# Side-chain recognition between a nanobody and the sulfurtransferase PspE

The target was PspE, a thiosulfate sulfurtransferase from the Chryseobacterium group. The nanobody's site on it comprised several helical segments, a loop and a short strand.

Target sequence: MRVKVNALILISVFALSSCKTQVLPENTVQTDIKQVVNSADVVLVDVRIPEQYAEATAKDAVNIPLAELSNNIDSLKGKKVVVFCNKGIQADQAVEILKKKGVDVYDGTTWKNVKAIQEEK

Starting nanobody: EVQLVESGGGVVQPGGSLRLSCAASGFALSNYAMYWYRQAAGIERELIASIDRLGVTMYADSVKGRFTISRDNSENTMYLQMNSLRAEDTGLYYCVKVGRPPSDPDSSKLEKHWGQGTLVTVSS

The predicted pose of the binder on its target:
Amino acid sequence: MRVKVNALILISVFALSSCKTQVLPENTVQTDIKQVVNSADVVLVDVRIPEQYAEATAKDAVNIPLAELSNNIDSLKGKKVVVFCNKGIQADQAVEILKKKGVDVYDGTTWKNVKAIQEEK
Amino acid sequence: EVQLVESGGGVVQPGGSLRLSCAASGFALSNYAMYWYRQAAGIERELIASIDRLGVTMYADSVKGRFTISRDNSENTMYLQMNSLRAEDTGLYYCVKVGRPPSDPDSSKLEKHWGQGTLVTVSS
Repeated sequence: MRVKVNALILISVFALSSCKTQVLPENTVQTDIKQVVNSADVVLVDVRIPEQYAEATAKDAVNIPLAELSNNIDSLKGKKVVVFCNKGIQADQAVEILKKKGVDVYDGTTWKNVKAIQEEK
Repeated sequence: EVQLVESGGGVVQPGGSLRLSCAASGFALSNYAMYWYRQAAGIERELIASIDRLGVTMYADSVKGRFTISRDNSENTMYLQMNSLRAEDTGLYYCVKVGRPPSDPDSSKLEKHWGQGTLVTVSS
């Protein structure tokens, strides 16, 4: 039997909070990916294999391959993290892994997209 | 000028330990991804461990739990502590710097700089 009593209360809170300016102002900021990538405290994480990282990547990126993310969460907690890869599919998987562990993570899609954002003035 | 000088290799019995050193000059190694590769005879070079500028470490499954990468920023030196050595760990061990040329900090192209290697032989 699915319990919906508290879900109705929770749904009403979420539904009433559709106005973005009145919902959790300090912790729900919808930050443009361009602002995050250029933030001084960001960690840019290339989740590709080391050989791909070593050929080319975004400025100041570190390499934590997708398969190793679960073992390296502690170094990313408390930081703004942008993940990216070649085509975005691995970045989507990385976002899911990191969000489940409480990391403040953003999807940068590809290393070329992140690099292009860094080059905008 | 970028230089990487490995040392600490030698002959050791199975189950033994060795500590490899990689002395870096021409750059601050804490600002770059630093890698250990190894090459057994007749096999391509294998990435076995890395440490990035945040101190995040990564290990190949074949060495995980037995090898520990570390660095001492004040000595500009990276280390590989190798414990519980096995015959299959025999090979030439290289340290590698991966990063942008200092002259082009906006380059998307990275350079690899390899040391000359230090030989590890595990035999009874």

All structures and binding outcomes here came from prediction, and none was measured. Residues are numbered sequentially along each chain, not by an antibody scheme. Each variant was made from, and compared with, the incumbent, meaning the best design up to that point. Every mutation was in the nanobody.

Variant 1. Tyr35 in CDR1, which rested against target Pro50, was mutated to Asn. Computed binding went down, and the starting design remained the incumbent. The variant could not be placed reliably on the target, but a small amide was probably a poor substitute for an aromatic ring against proline.

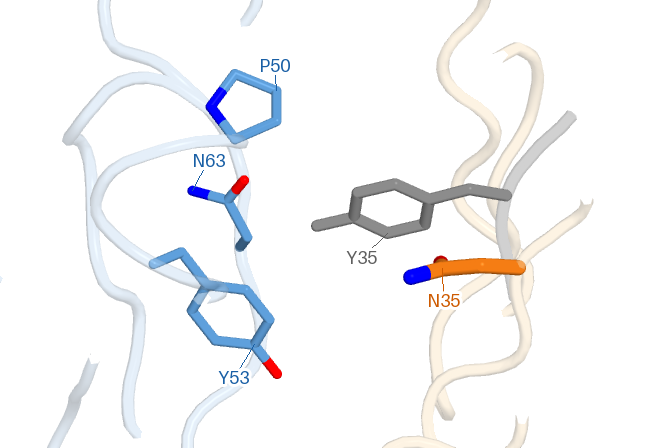
Tyr35 to Asn near target Pro50, with the old side chain gray, the new one orange and target residues blue. These views use one predicted model apiece and draw its polar contacts as dashes; some don't hold up in repeat predictions, and the text doesn't count them.

Variant 2. Leu110 in CDR3 became Tyr. The leucine lay against target Tyr53, Ala54 and Thr57 and shared a backbone hydrogen bond with target Glu55. The mutation was predicted to impair binding and was dropped. No dependable pose emerged; the longer, rigid ring may not have fitted.

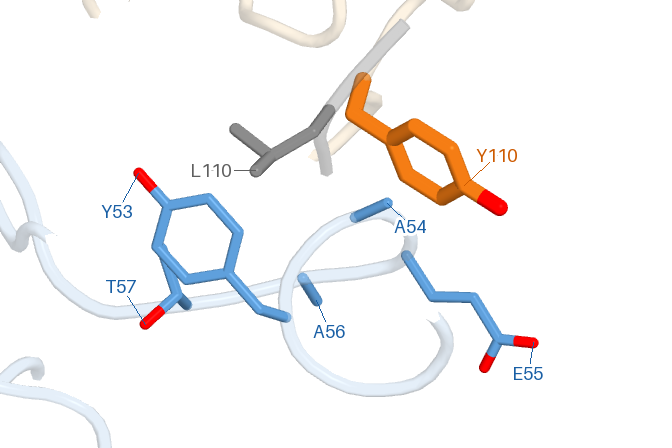
Leu110 to Tyr, overlaid on the earlier pose, beside target Tyr53, Ala54 and Thr57.

Variant 3. Asp52 to Asn and Arg53 to Met were combined in CDR2. Asp52 only grazed target Val62 and Ile64, while Arg53 touched Val62 and hydrogen-bonded to the backbone of target Asp60. The pair was predicted to boost binding greatly, giving a new incumbent. Asn52 hydrogen-bonded to the backbone of target Asn63, and Met53 kept the Val62 contact, although nanobody Met58 left target Glu68. Unlike a carboxylate, an amide can donate a hydrogen bond, and methionine suits a nonpolar neighbour, so either mutation may have helped.

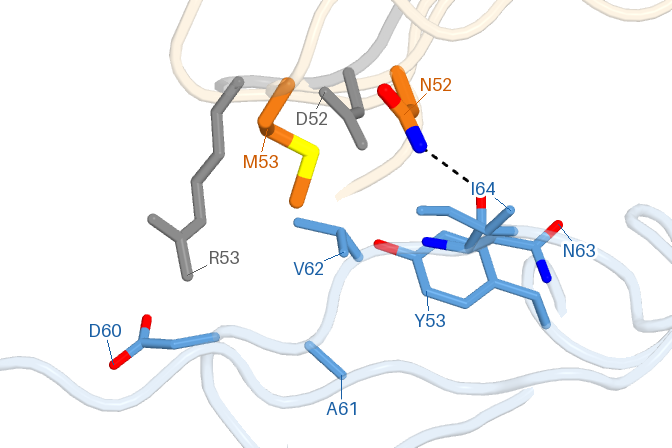
Asp52 to Asn and Arg53 to Met beside target Asp60, Val62 and Asn63.

Variant 4. Tyr35 was mutated to Leu. In this incumbent, the tyrosine contacted target Pro50 and Ala54 and hydrogen-bonded to the Pro50 backbone. The variant was expected to be a weaker binder and was set aside. Leu35 made no lasting contact, suggesting that hydrophobicity could not replace tyrosine's reach and hydroxyl.

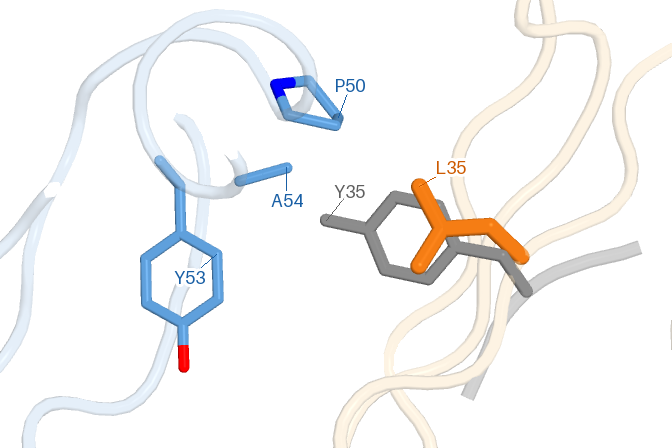
Tyr35 to Leu beside target Pro50, Tyr53 and Ala54.

Variant 5. Leu54 to Gln in CDR2 accompanied Val98 to Lys in CDR3. The original residues touched target Val62 and Ala54, respectively. Computed binding fell sharply, and neither mutation was kept. The pose was uncertain, but polar groups at these nonpolar contacts plausibly paid a price for shedding water.

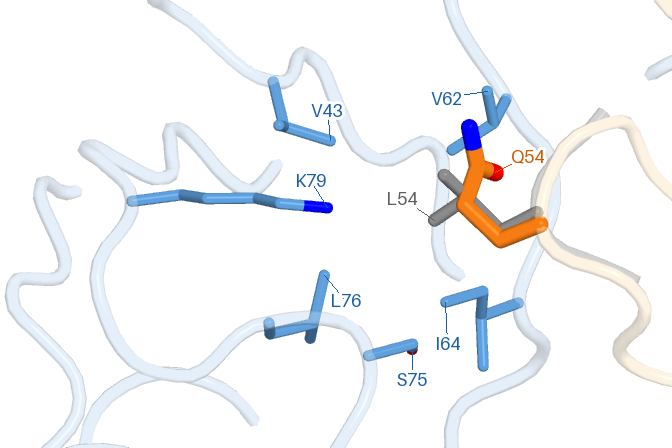
Leu54 to Gln, overlaid on the earlier pose, near target Val62, Ile64 and Ser75.

Variant 6. Tyr35, the partner of target Pro50 and Ala54, became Phe, and Ser108 in CDR3 became Arg. The serine touched target Trp111 and Lys115 and paired backbones with target Thr57. The combination was predicted to diminish binding, so the incumbent stood. Phe35 retained only Ala54. Arg108 gained a salt bridge to target Glu119 but lost Thr57 and Trp111, and nanobody Arg100 approached the like-charged Lys115. Lost hydrogen bonds and repulsion may have outweighed the bridge and some added packing elsewhere.

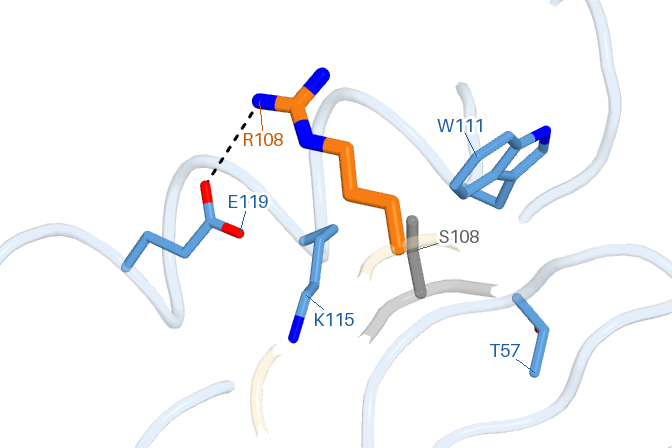
Ser108 to Arg among target Thr57, Trp111, Lys115 and Glu119.

Variant 7. Tyr35 to Phe, at target Pro50, was paired with Arg100 to Glu in CDR3. The arginine lay along target Lys59 and formed a salt bridge with target Asp60. Computed binding declined, and both mutations were dropped. Phe35 preserved the packing without the hydrogen bond, while Glu100 found no steady partner. Nanobody Asp106 lost its links to target Lys59 and Lys115, and Ser108 its bond to target Thr57. The missing hydroxyl and an unsettled CDR3 could both have contributed.

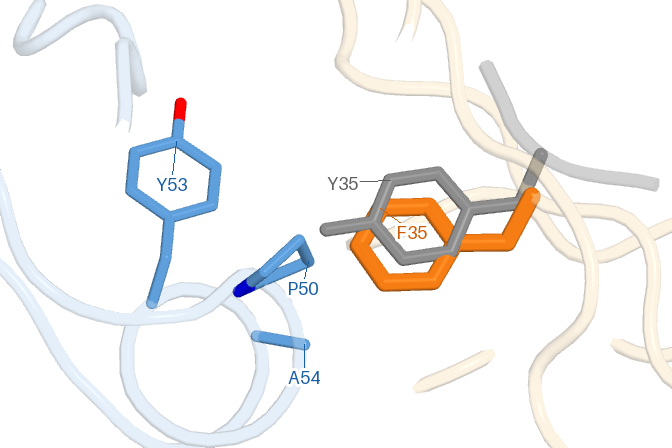
Tyr35 to Phe beside target Pro50, Tyr53 and Ala54.

Variant 8. Val98, which sat against target Ala54, was mutated to Tyr. This was predicted to impair binding, and valine stayed. Tyr98 still reached Ala54, but nanobody Tyr35 lost both that contact and its hydrogen bond to target Pro50. The added ring apparently crowded its neighbour.

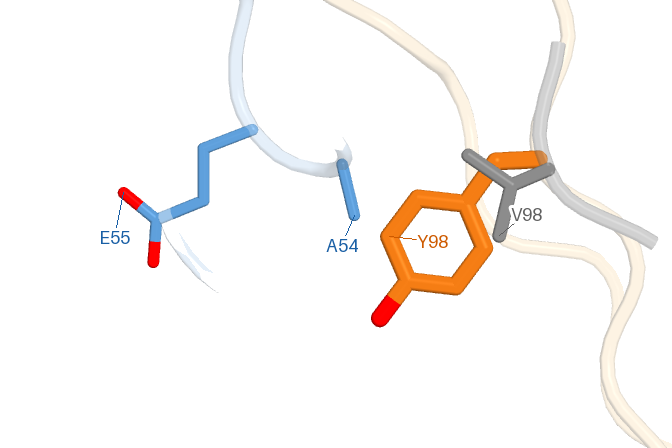
Val98 to Tyr near target Ala54 and Glu55.

Variant 9. Ala33 to Leu in CDR1 came with Asp106 to Ser in CDR3. Ala33 only brushed target Tyr53, whereas Asp106 made a salt bridge with target Lys59 and a backbone hydrogen bond to target Lys115. The variant was expected to be a much weaker binder and was discarded. Without a trustworthy pose, crowding at position 33 and loss of the charge pair both remained possible causes.

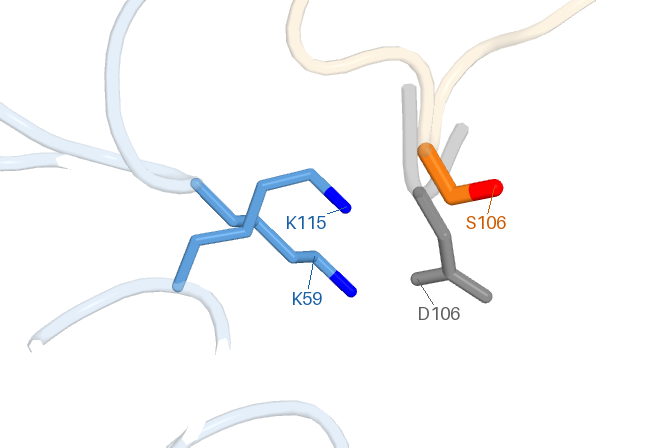
Asp106 to Ser near target Lys59 and Lys115.

Variant 10. Ser108, in contact with target Thr57, Trp111 and Lys115, became Asp, and Lys109, which scarcely reached target Glu55 and Ala56, became Ile. Computed binding was essentially unchanged, and the incumbent held. Asp108 kept serine's contacts and formed a salt bridge with Lys115, perhaps offset by repulsion from target Glu119. Ile109 stayed peripheral, and nanobody Arg100 gained a hydrogen bond to the Thr57 backbone.

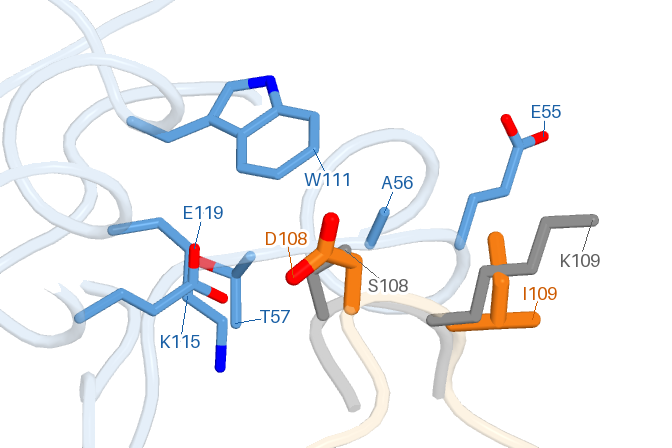
Ser108 to Asp and Lys109 to Ile near target Ala56, Lys115 and Glu119.

Variant 11. Tyr35, with its ring against target Pro50 and Ala54, was mutated to Asp. The mutation was predicted to diminish binding and was not retained. Asp35 had no persistent partner. Nanobody Leu54 picked up target Val43, but Val98, Ser108 and Leu110 in CDR3 each lost an interaction, suggesting that the tyrosine also helped seat that loop.

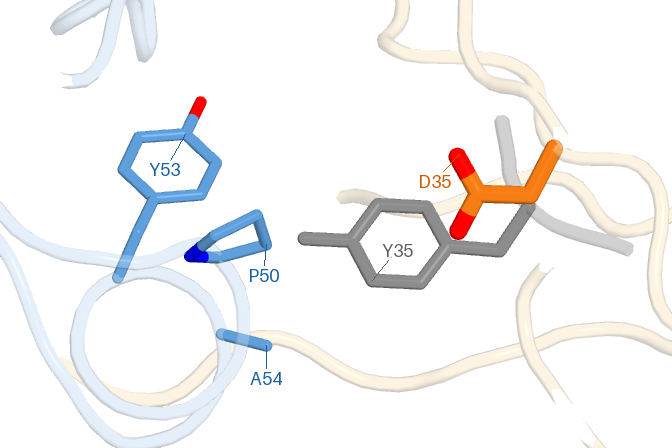
Tyr35 to Asp beside target Pro50, Tyr53 and Ala54.

Variant 12. Met53 to Tyr was joined by Arg100 to Asp. The methionine leaned on target Val62, and the arginine engaged target Lys59 and Asp60. Computed binding went down steeply, leaving the incumbent in place. No reliable complex was obtained. Repulsion between Asp100 and target Asp60 was plausible, though the bulk of the new tyrosine could also have mattered.

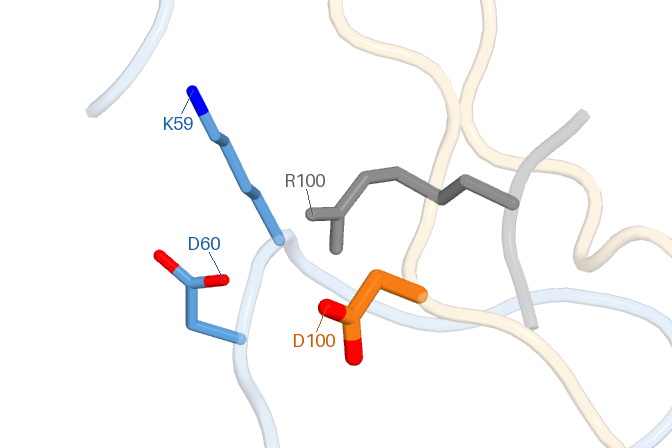
Arg100 to Asp near target Lys59 and Asp60.

Variant 13. Met58 in CDR2, which spanned target Pro50 and Pro65, became Val, and Ser108, beside target Thr57, Trp111 and Lys115, became Trp. The variant was expected to be a stronger binder and became the incumbent. Val58 touched both prolines. Trp108 preserved serine's contacts and added target Ala56, although nanobody Asp106 lost its hydrogen bond to Lys115. The broad indole may have buried more surface, and the less flexible valine may also have helped.

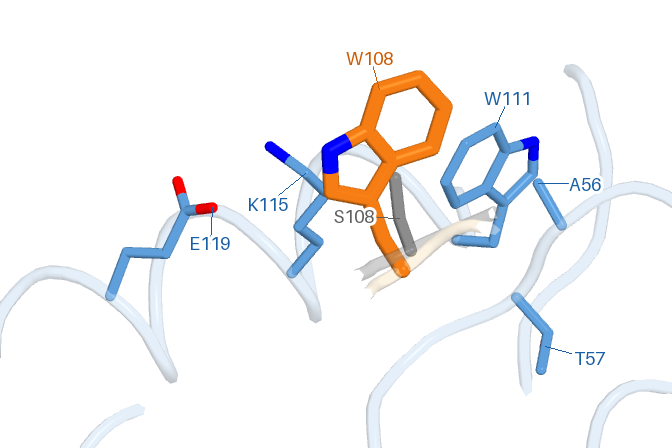
Ser108 to Trp among target Ala56, Thr57, Trp111 and Lys115.

Variant 14. Leu110, which touched target Tyr53 and Ala54 and paired backbones with target Glu55, was shortened to Val. Computed binding stayed about level, and leucine was retained. Val110 gave up Tyr53 and the hydrogen bond but settled against target Ala54, Glu55 and Ala56, apparently an even exchange.

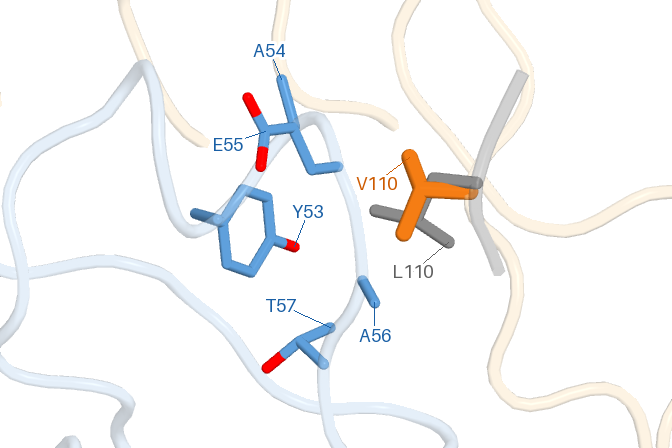
Leu110 to Val beside target Tyr53, Ala54, Glu55 and Ala56.

Variant 15. Asn52 to Thr was combined with Asp106 to Gln. Asn52 hydrogen-bonded to the backbone of target Asn63, and Asp106 paired with target Lys59. The mutations were predicted to impair binding and were dropped. Thr52 merely rested on Asn63, and Gln106 hardly reached Lys59. Either lost polar interaction could explain the decline.

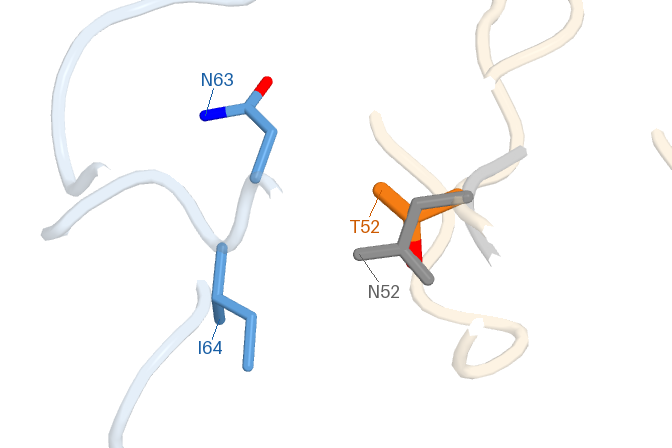
Asn52 to Thr near target Asn63 and Ile64.

Variant 16. Trp108 became Asp and Lys109 became Pro. The tryptophan engaged target Ala56, Thr57, Trp111 and Lys115, while the lysine lay at the margin. Computed binding fell markedly, and the incumbent stood. Asp108 made no stable contact, nanobody Arg100 and Asp106 lost their interactions with target Lys59, and Leu110 left target Tyr53. Since Asp108 had been tolerated in variant 10, proline may have distorted the loop, compounding the loss of the indole.

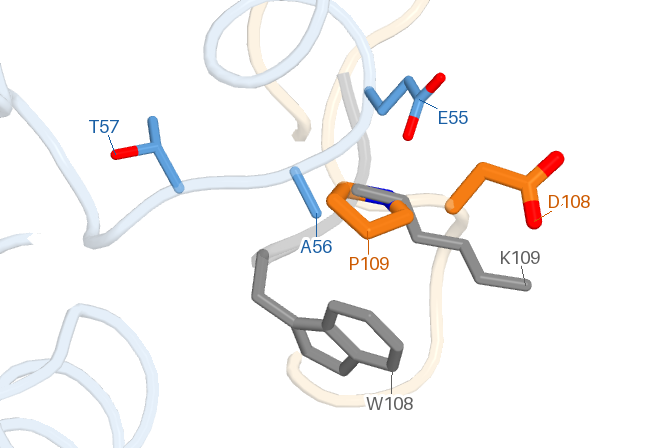
Trp108 to Asp and Lys109 to Pro near target Glu55, Ala56 and Thr57, with the earlier nanobody overlaid on the new pose.

Variant 17. Ser50 in CDR2, which only skimmed target Pro50, was mutated to Thr. This was predicted to improve binding and was kept. Thr50 now pressed against Pro50, while nanobody Val58 relinquished that contact. The added methyl group probably filled a small gap beside the proline ring.

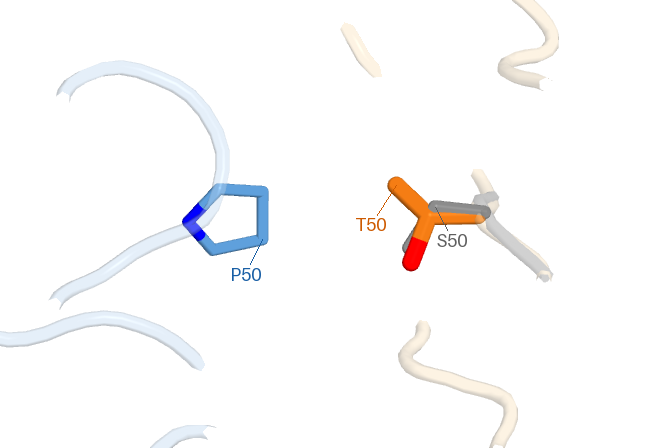
Ser50 to Thr at target Pro50, with the earlier nanobody overlaid on the new pose.

Variant 17 was the best design overall, with a confidently modelled interface and far better predicted binding than the start. It carried Ser50 to Thr, Asp52 to Asn, Arg53 to Met, Met58 to Val and Ser108 to Trp.

Final nanobody: EVQLVESGGGVVQPGGSLRLSCAASGFALSNYAMYWYRQAAGIERELIATINMLGVTVYADSVKGRFTISRDNSENTMYLQMNSLRAEDTGLYYCVKVGRPPSDPDSWKLEKHWGQGTLVTVSS

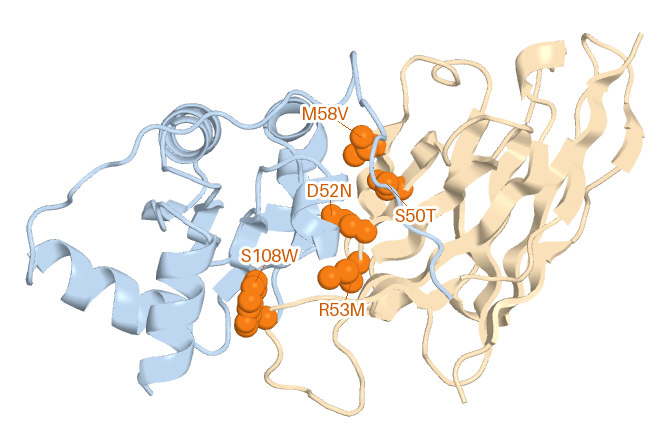
The final complex, with the target pale blue, the nanobody pale orange and side chains that differ from the start as orange spheres.

The predictions favored close packing around target Pro50 and Ala54, supplied by nanobody Tyr35, with its ring and hydroxyl, and by compact Thr50 and Val98. Along the target strand, they favored a hydrogen-bonding amide at nanobody position 52 and nonpolar side chains at 53, 54, 56 and 58. In CDR3, the preferred arrangement had Trp108 against target Trp111 and Lys115, Leu or Val at 110, and Arg100 and Asp106 near target Lys59. Several of these preferences rested on paired mutations, and position 56 was never varied. The predictions argued against replacing Tyr35 or placing large rings at 98 and 110, and less directly against polar residues at 54 and 98, acids at 100 and proline at 109.